User: A glutamine on a helix sits at the centre of this site, on the carrier domain of nonribosomal peptide synthetase 7 from Gibberella zeae. The binder is a nanobody.

Target sequence: VPQTRIGKKLQQLWAEVLSVKVDSIGSQDHFTRLGGDSLAAMKLVASARQVGLELSVTSIFTYPVLEDCARILEADQ

Starting nanobody: QVQLQESGGGLVQAGGSLRLSCAASGSIISEYITTWYRQAPGKQREWVATMLSTGVLFYASSVEGRFTLSRDNAKNTVYLQMNSLKPEDTAVYYCNLLKDLVEYWGQGTQVTVSS

Here is the predicted structure of the unmutated complex.
């Protein structure tokens, strides 16, 4: 389970975009292992903007583990 | 196909309250991510608050504790309750619906908070 505020936001967004239960997403889960592809990544970028987070498709695939992606977003804050 | 209508804006004194409405037609609002943005003259559009389709809520730090989102599925409407309003909350408020990669925007409703 994500520990940070941004990590929890990201968990909720992954659940929305991947159509999986939020409870099944842990901080060490991998975007593509959960079914995330290029289309899902584009949806994640769009959805993240709606909660004030700036992501790119590049960053999602560079940091596909939830906790790592959250750290990148925290650094950008 | 999908249309949004914002309402509830107006002139209010600092410390007052307003409730904005984002009413949808042509779709089921609970299937969308609903987002409120605002834009003051000469400023960039600012994210305010978001309700995920699941009902999970997020707020910008500038409004957290003062603004509250809610949804009435029977009326196909999302509400933004704005309390403890400040002059810096003055802006046109826009409702946005997002599903997959398709966005719909309302026309905006003016909120003016006088000091």
């Amino acid at each position: 389970v994500p520990q940070t505020r941004i990590g929890k936001k990201l968990q909720q967004l992954w659940a929305e975009v991947l159509s999986v239960k939020v409870d099944s997403i842990g901080s060490q889960d991998h975007f593509t292992r959960l079914g995330g592809d290029s289309l899902a990544a584009m949806k994640l970028v769009a959805s993240a903007r709606q909660v004030g987070l700036e992501l790119s498709v590049t960053s999602i695939f560079t940091y596909p583990v939830l906790e790592d992606c959250a750290r990148i977003l925290e650094a950008d804050q | 196909q999908v249309q949004l209508q914002e309402s509830g804006g107006g002139l209010v004194q600092a410390g007052g309250s307003l409730r904005l409405s984002c009413a949808a037609s042509g779709s089921i609002i609970s299937e969308y991510i609903t987002t409120w943005y605002r834009q003051a003259p000469g400023k960039q559009r600012e994210w305010v608050a978001t309700m995920l389709s699941t009902g999970v809520l997020f707020y910008a730090s500038s409004v957290e504790g003062r603004f509250t989102l809610s949804r009435d599925n029977a009326k196909n409407t999302v509400y933004l309750q704005m309390n403890s309003l400040k002059p810096e909350d003055t802006a046109v408020y826009y409702c946005n619906l997002l599903k997959d990669l398709v966005e719909y925007w309302g026309q905006g409703t003016q909120v003016t908070v006088s000091s």

How do they meet?

Reply: Every structure and outcome here is a computed prediction, and none is an experimental measurement. Numbering runs sequentially along each chain, without an antibody scheme.

That glutamine is target Q50. Binder T35, Y37 and E103 hydrogen-bond to it, W47 and T50 bond to its backbone, and I33 and L98 lie against it. The starting nanobody is the first template, meaning the best design so far, on which each step is made.

User: What does the replacement L98V do in CDR3?

Reply: It underperforms the template in silico by a wide margin. Binder L98 rests against target A46 and Q50, while the valine variant has no reliable placement. Valine is shorter and branches nearer the backbone, so it may fail to reach the helix.

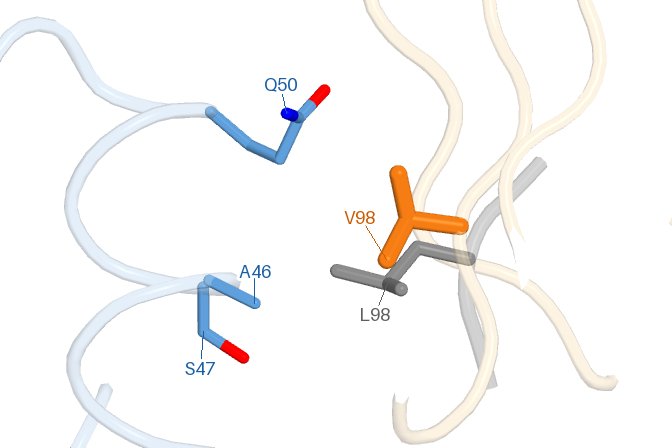
L98V beside target A46, S47 and Q50, with the old side chain gray, the new one orange and target residues blue. Here and below, any dashes link polar atoms that lie close in one sampled model; a bond that most other predictions lack is treated as absent in the text.

User: And I28T, in CDR1?

Reply: The two designs come out about level in silico, so the template stays. Neither isoleucine nor threonine keeps a steady contact with the target, which probably explains why the added polarity matters little.

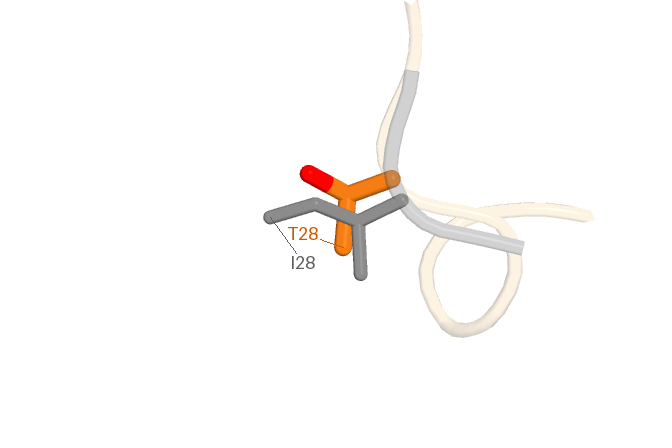
I28T, with no target residue near enough to draw.

User: What about L98P?

Reply: Proline underperforms heavily. Leucine's packing on target A46 and Q50 gives way to an uncertain pose. The ring offers little reach and restricts the backbone, so it may also reshape CDR3.

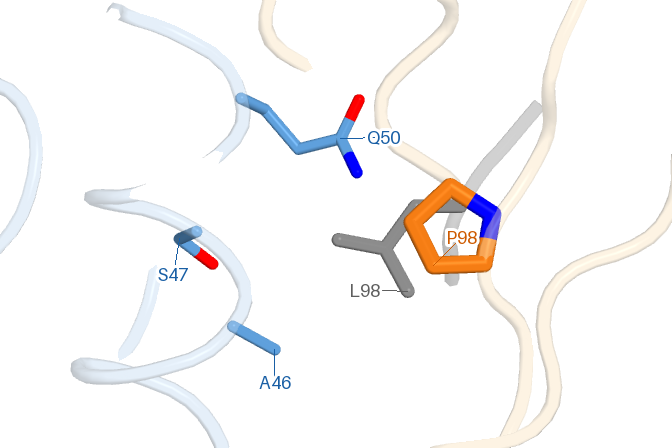
L98P with target A46, S47 and Q50.

User: How does T50L fare in the binder's CDR2?

Reply: It underperforms. Binder T50 hydrogen-bonds to the backbone of target Q50 and packs against Q50 and V51, whereas the variant cannot be placed with confidence. Leucine is larger and has no hydroxyl, and either difference could be responsible.

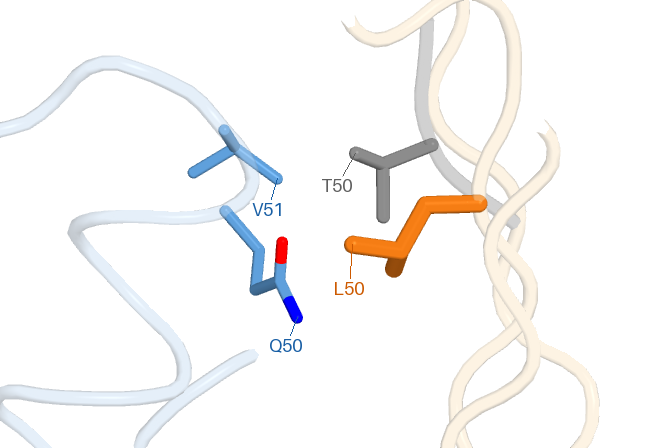
Binder T50L with target Q50 and V51.

User: What happens with D100Q in CDR3?

Reply: This step also underperforms in silico. Binder D100 lies against target K43 and forms a salt bridge with it; with glutamine, the pose is unsettled. The replacement removes a charge and lengthens the side chain, and this step cannot separate those effects.

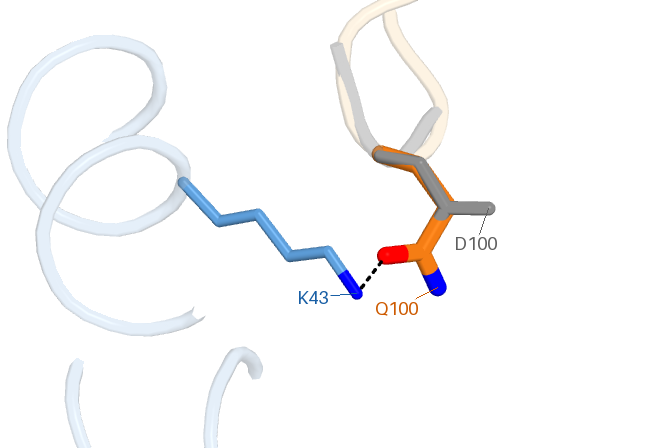
D100Q next to target K43.

User: What about L52H+F58L+L101M?

Reply: The combination underperforms by far. In the template, binder L52 covers target Q12, F58 meets target K9, Q12 and V51, and L101 meets target M42 and K43. No dependable pose emerges for the variant. Packing may suffer at both ends of the site, but no single replacement can be blamed.

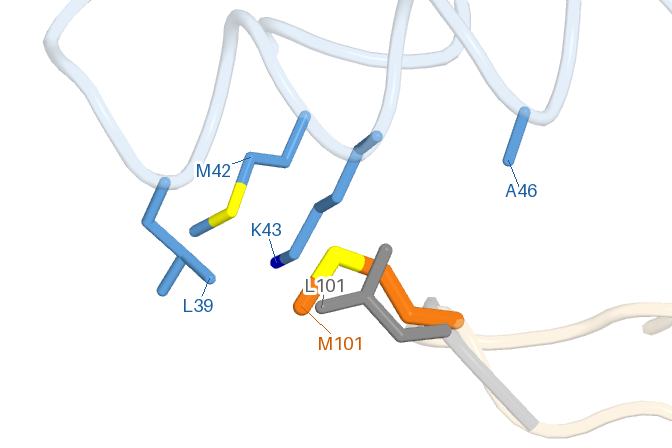
L101M overlaid on the template's pose, with target L39, M42, K43 and A46.

User: And T35L in CDR1?

Reply: Leucine underperforms severely. Binder T35 hydrogen-bonds to target Q50, and the variant finds no convincing position. A larger, nonpolar side chain plausibly crowds the polar surroundings of that glutamine.

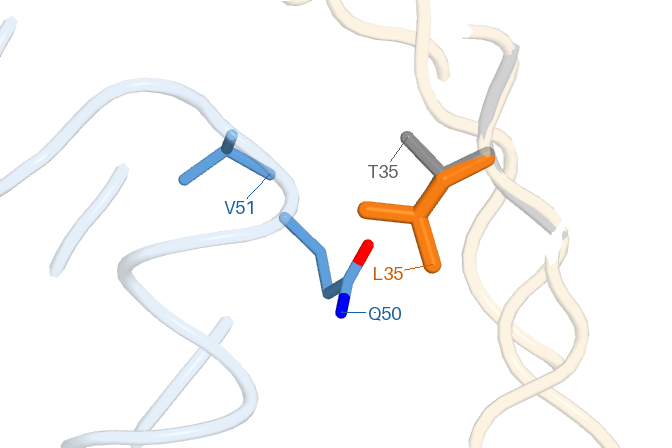
T35L laid onto the template's pose, with target Q50 and V51.

User: What comes of T35S+D100G+E103Q?

Reply: Together they outperform the template in silico, and all are carried forward. Binder T35 and E103 hydrogen-bond to target Q50, whereas S35 and Q103 only graze it. G100 gives up the salt bridge to target K43 and merely brushes K43 and A46.

These lighter contacts do not explain the gain. Glycine might let CDR3 settle more comfortably, but the individual effects are unknown. The salt bridge is evidently dispensable in this combination.

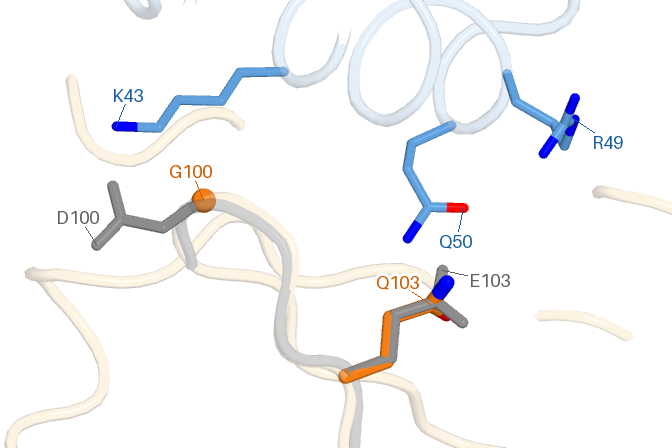
D100G and E103Q with target K43, R49 and Q50.

User: On that template, what does L98N do?

Reply: It underperforms by a large margin. Where leucine packs against target A46 and Q50, asparagine leaves the pose in doubt. Its branching resembles leucine's, which suggests that a polar amide is a poor substitute for hydrocarbon here.

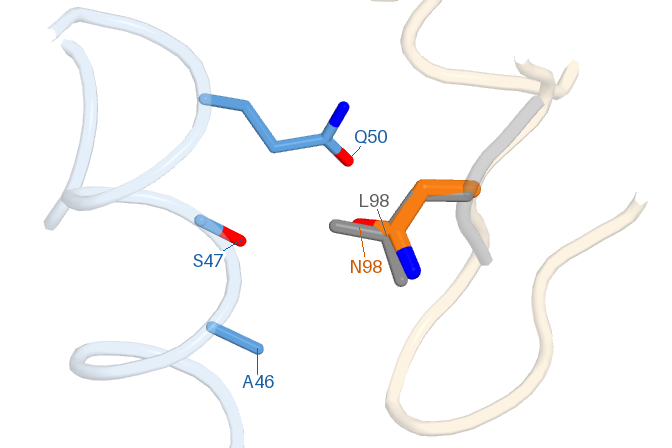
L98N with target A46, S47 and Q50.

User: How about I33Y+S35N+S53R?

Reply: This set greatly underperforms. Binder I33 sits against target E16 and Q50, S35 skims Q50, and S53 hydrogen-bonds to E16. The variant has no trustworthy placement. Each new side chain is larger, so crowding may outweigh any attraction between arginine and E16.

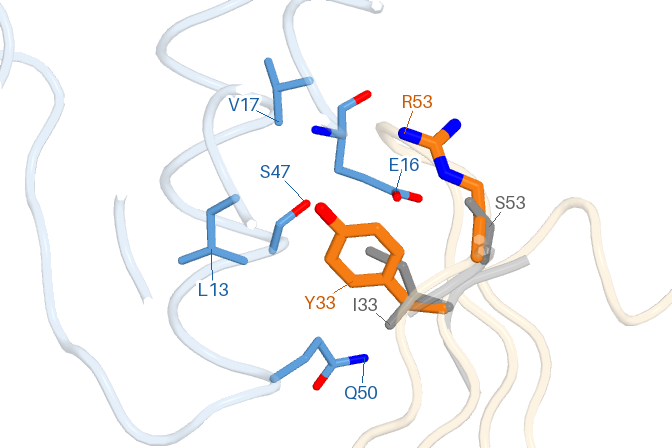
I33Y and S53R overlaid on the template's pose, with target L13, E16, V17, S47 and Q50.

User: And T50N+L52N+S53Y, all in CDR2?

Reply: In silico, they underperform sharply. The template uses T50 against target Q50 and V51, L52 against target Q12, and S53 to bond with target E16; the variant's position is unresolved. Lost nonpolar surface and tyrosine's bulk are both possible causes.

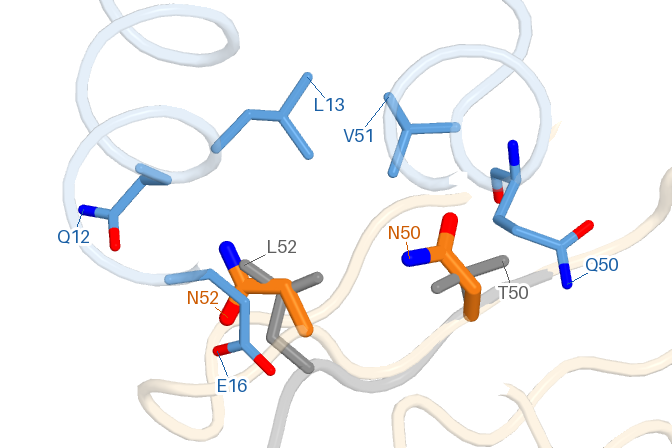
T50N and L52N laid onto the template's pose, with target Q12, L13, E16, Q50 and V51.

User: What does N96S do at the base of CDR3?

Reply: Serine outperforms asparagine in silico and joins the template. Binder N96 hydrogen-bonds to target Q50, while S96 hardly reaches it. Elsewhere, binder Q103 gains a hydrogen bond to Q50, and Y37 stops packing against it. The smaller side chain may give the glutamine room to rearrange its partners.

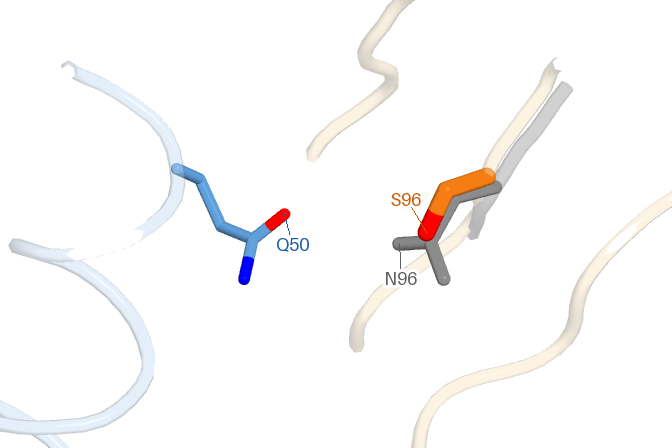
N96S beside target Q50.

User: What about S35D?

Reply: Aspartate underperforms by a long way. In the current template, binder S35 hydrogen-bonds to target Q50, but the variant cannot be reliably positioned. Burying a charge in this close space is probably costly, because it must shed its water.

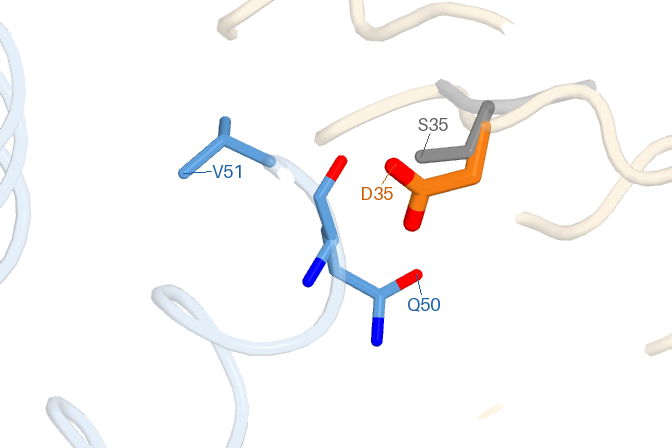
S35D overlaid on the template's pose, with target Q50 and V51.

User: How does T50Y+S53A+L98F compare?

Reply: It underperforms markedly, falling far behind. Binder T50 bonds to the backbone of target Q50, S53 bonds to target E16, and L98 leans on target A46 and Q50. No clear pose remains in the variant. Alanine lacks serine's hydroxyl and the rings add bulk, but their shares in the loss are unknown.

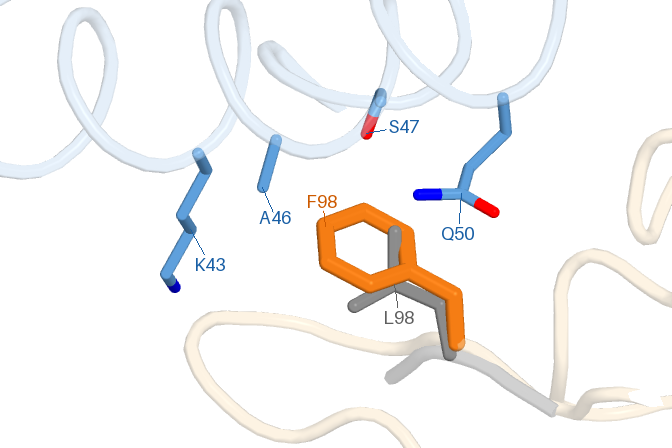
L98F from the combined variant, laid onto the template's pose, with target K43, A46, S47 and Q50.

User: And S35H?

Reply: Histidine underperforms heavily in silico. Serine's hydrogen bond to target Q50 gives way to an ill-defined pose. Histidine can form hydrogen bonds too, so the size of its ring is the likelier problem.

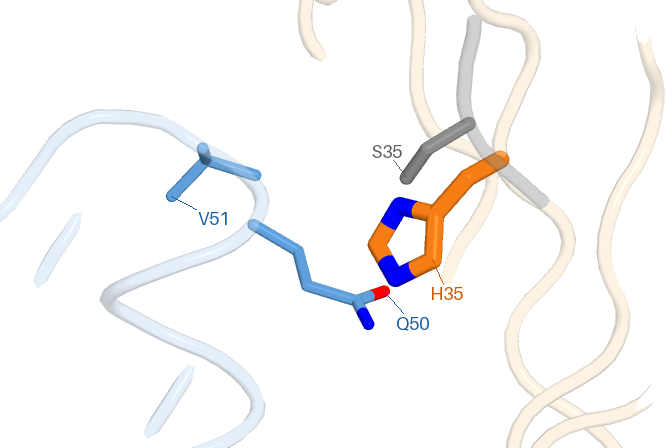
S35H with target Q50 and V51.

User: What does S53H do?

Reply: It underperforms the template. Like serine, histidine hydrogen-bonds to target E16, and it adds packing against that residue. The contacts do not account for the loss, and they show that touching more of the target need not help.

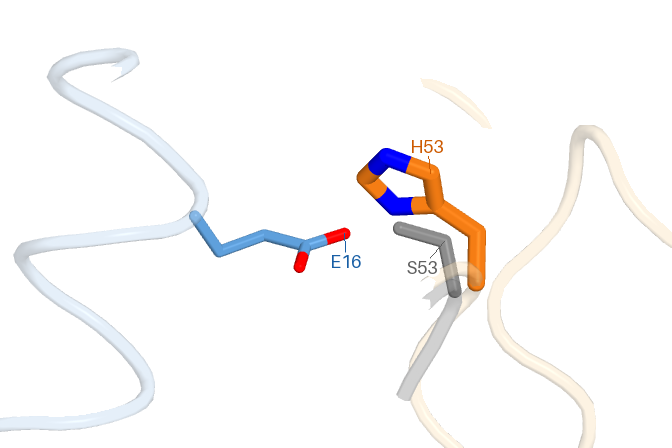
S53H beside target E16.

User: How about S35L?

Reply: This replacement underperforms by a wide margin. Leucine's side chain cannot make serine's hydrogen bond to target Q50, and the variant lacks a credible pose. Together with T35L, S35D and S35H, this suggests a position suited to something small, polar and uncharged.

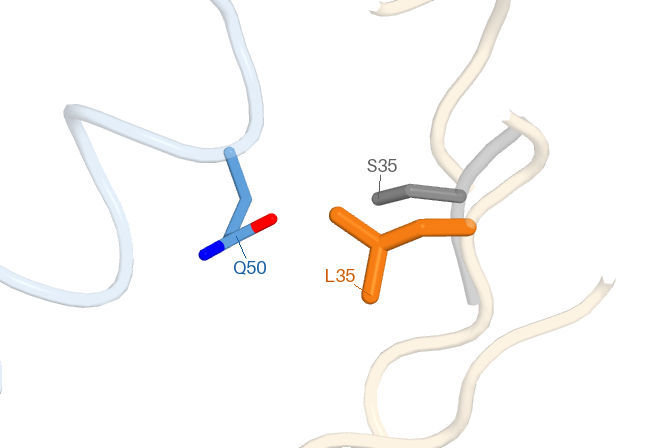
S35L next to target Q50.

User: What does L98F do alone?

Reply: It underperforms, though less than the combination containing it. Phenylalanine packs against target A46 and Q50 as leucine does, but binder S35 loses its hydrogen bond to Q50. The ring seems to supply nonpolar contact while fitting less well, perhaps nudging the glutamine.

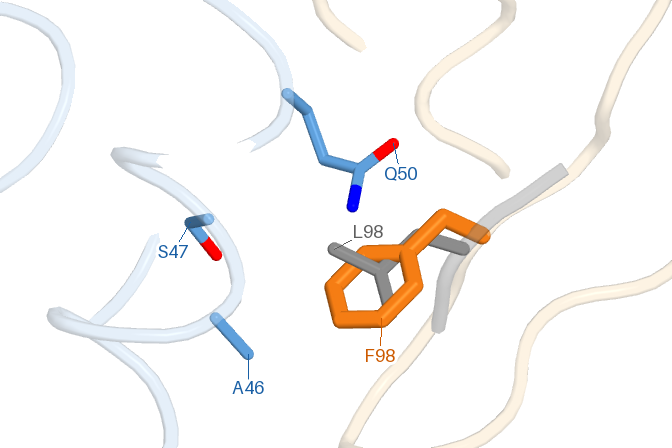
L98F with target A46, S47 and Q50.

User: And Y59D, in CDR2?

Reply: It outperforms the template in silico and is kept. Binder Y59 just brushes target R5, and D59 has no lasting target contact. The salt bridge from binder E64 to R5 disappears, as does the hydrogen bond from binder S35 to target Q50. These contacts leave the gain unexplained, though they show that the S35 bond is not essential.

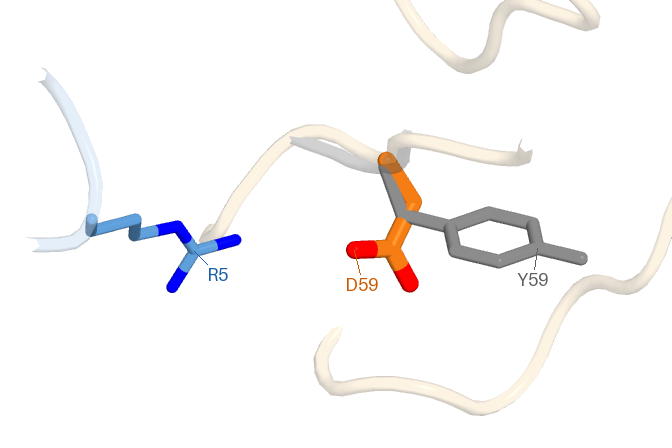
Y59D with target R5.

User: Which design is best overall?

Reply: The one carrying T35S+Y59D+N96S+D100G+E103Q. It far outperforms the starting nanobody in silico, and its interface is predicted with moderate confidence.

Final sequence: QVQLQESGGGLVQAGGSLRLSCAASGSIISEYITSWYRQAPGKQREWVATMLSTGVLFDASSVEGRFTLSRDNAKNTVYLQMNSLKPEDTAVYYCSLLKGLVQYWGQGTQVTVSS

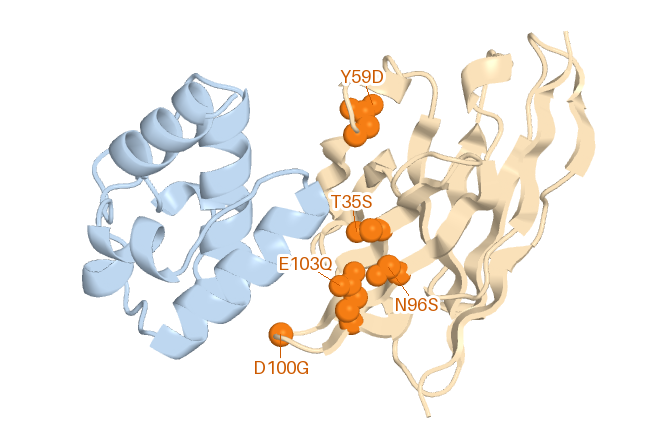
The final complex, with the target pale blue, the binder pale orange and side chains that differ from the start as orange spheres.

User: What does this target want from a binder?

Reply: The predictions favor a close but uncrowded fit around target Q50. Binder Y37 and Q103 hydrogen-bond to it, while W47 and T50 bond to its backbone and pack against it and target V51. Small, neutral serines suit binder positions 35 and 96. At binder position 98, leucine covers target A46 and Q50 and fares better than valine, proline, asparagine or phenylalanine.

Around that centre, the modelled interface uses nonpolar side chains: binder I33 on target E16, S47 and Q50; L52, V56 and F58 around target Q12; and L101 on target M42 and K43. None of these is tested alone, so their exact requirements stay open. Binder S53 supplies a small hydrogen-bond donor for target E16, and glycine at binder position 100 works within its combination without a salt bridge.

The predictions favor avoiding bulk or negative charge at binder position 35, leucine at 50 and histidine at 53. They reward keeping the nonpolar packing intact while lining the space around the target's glutamine with uncharged polar groups.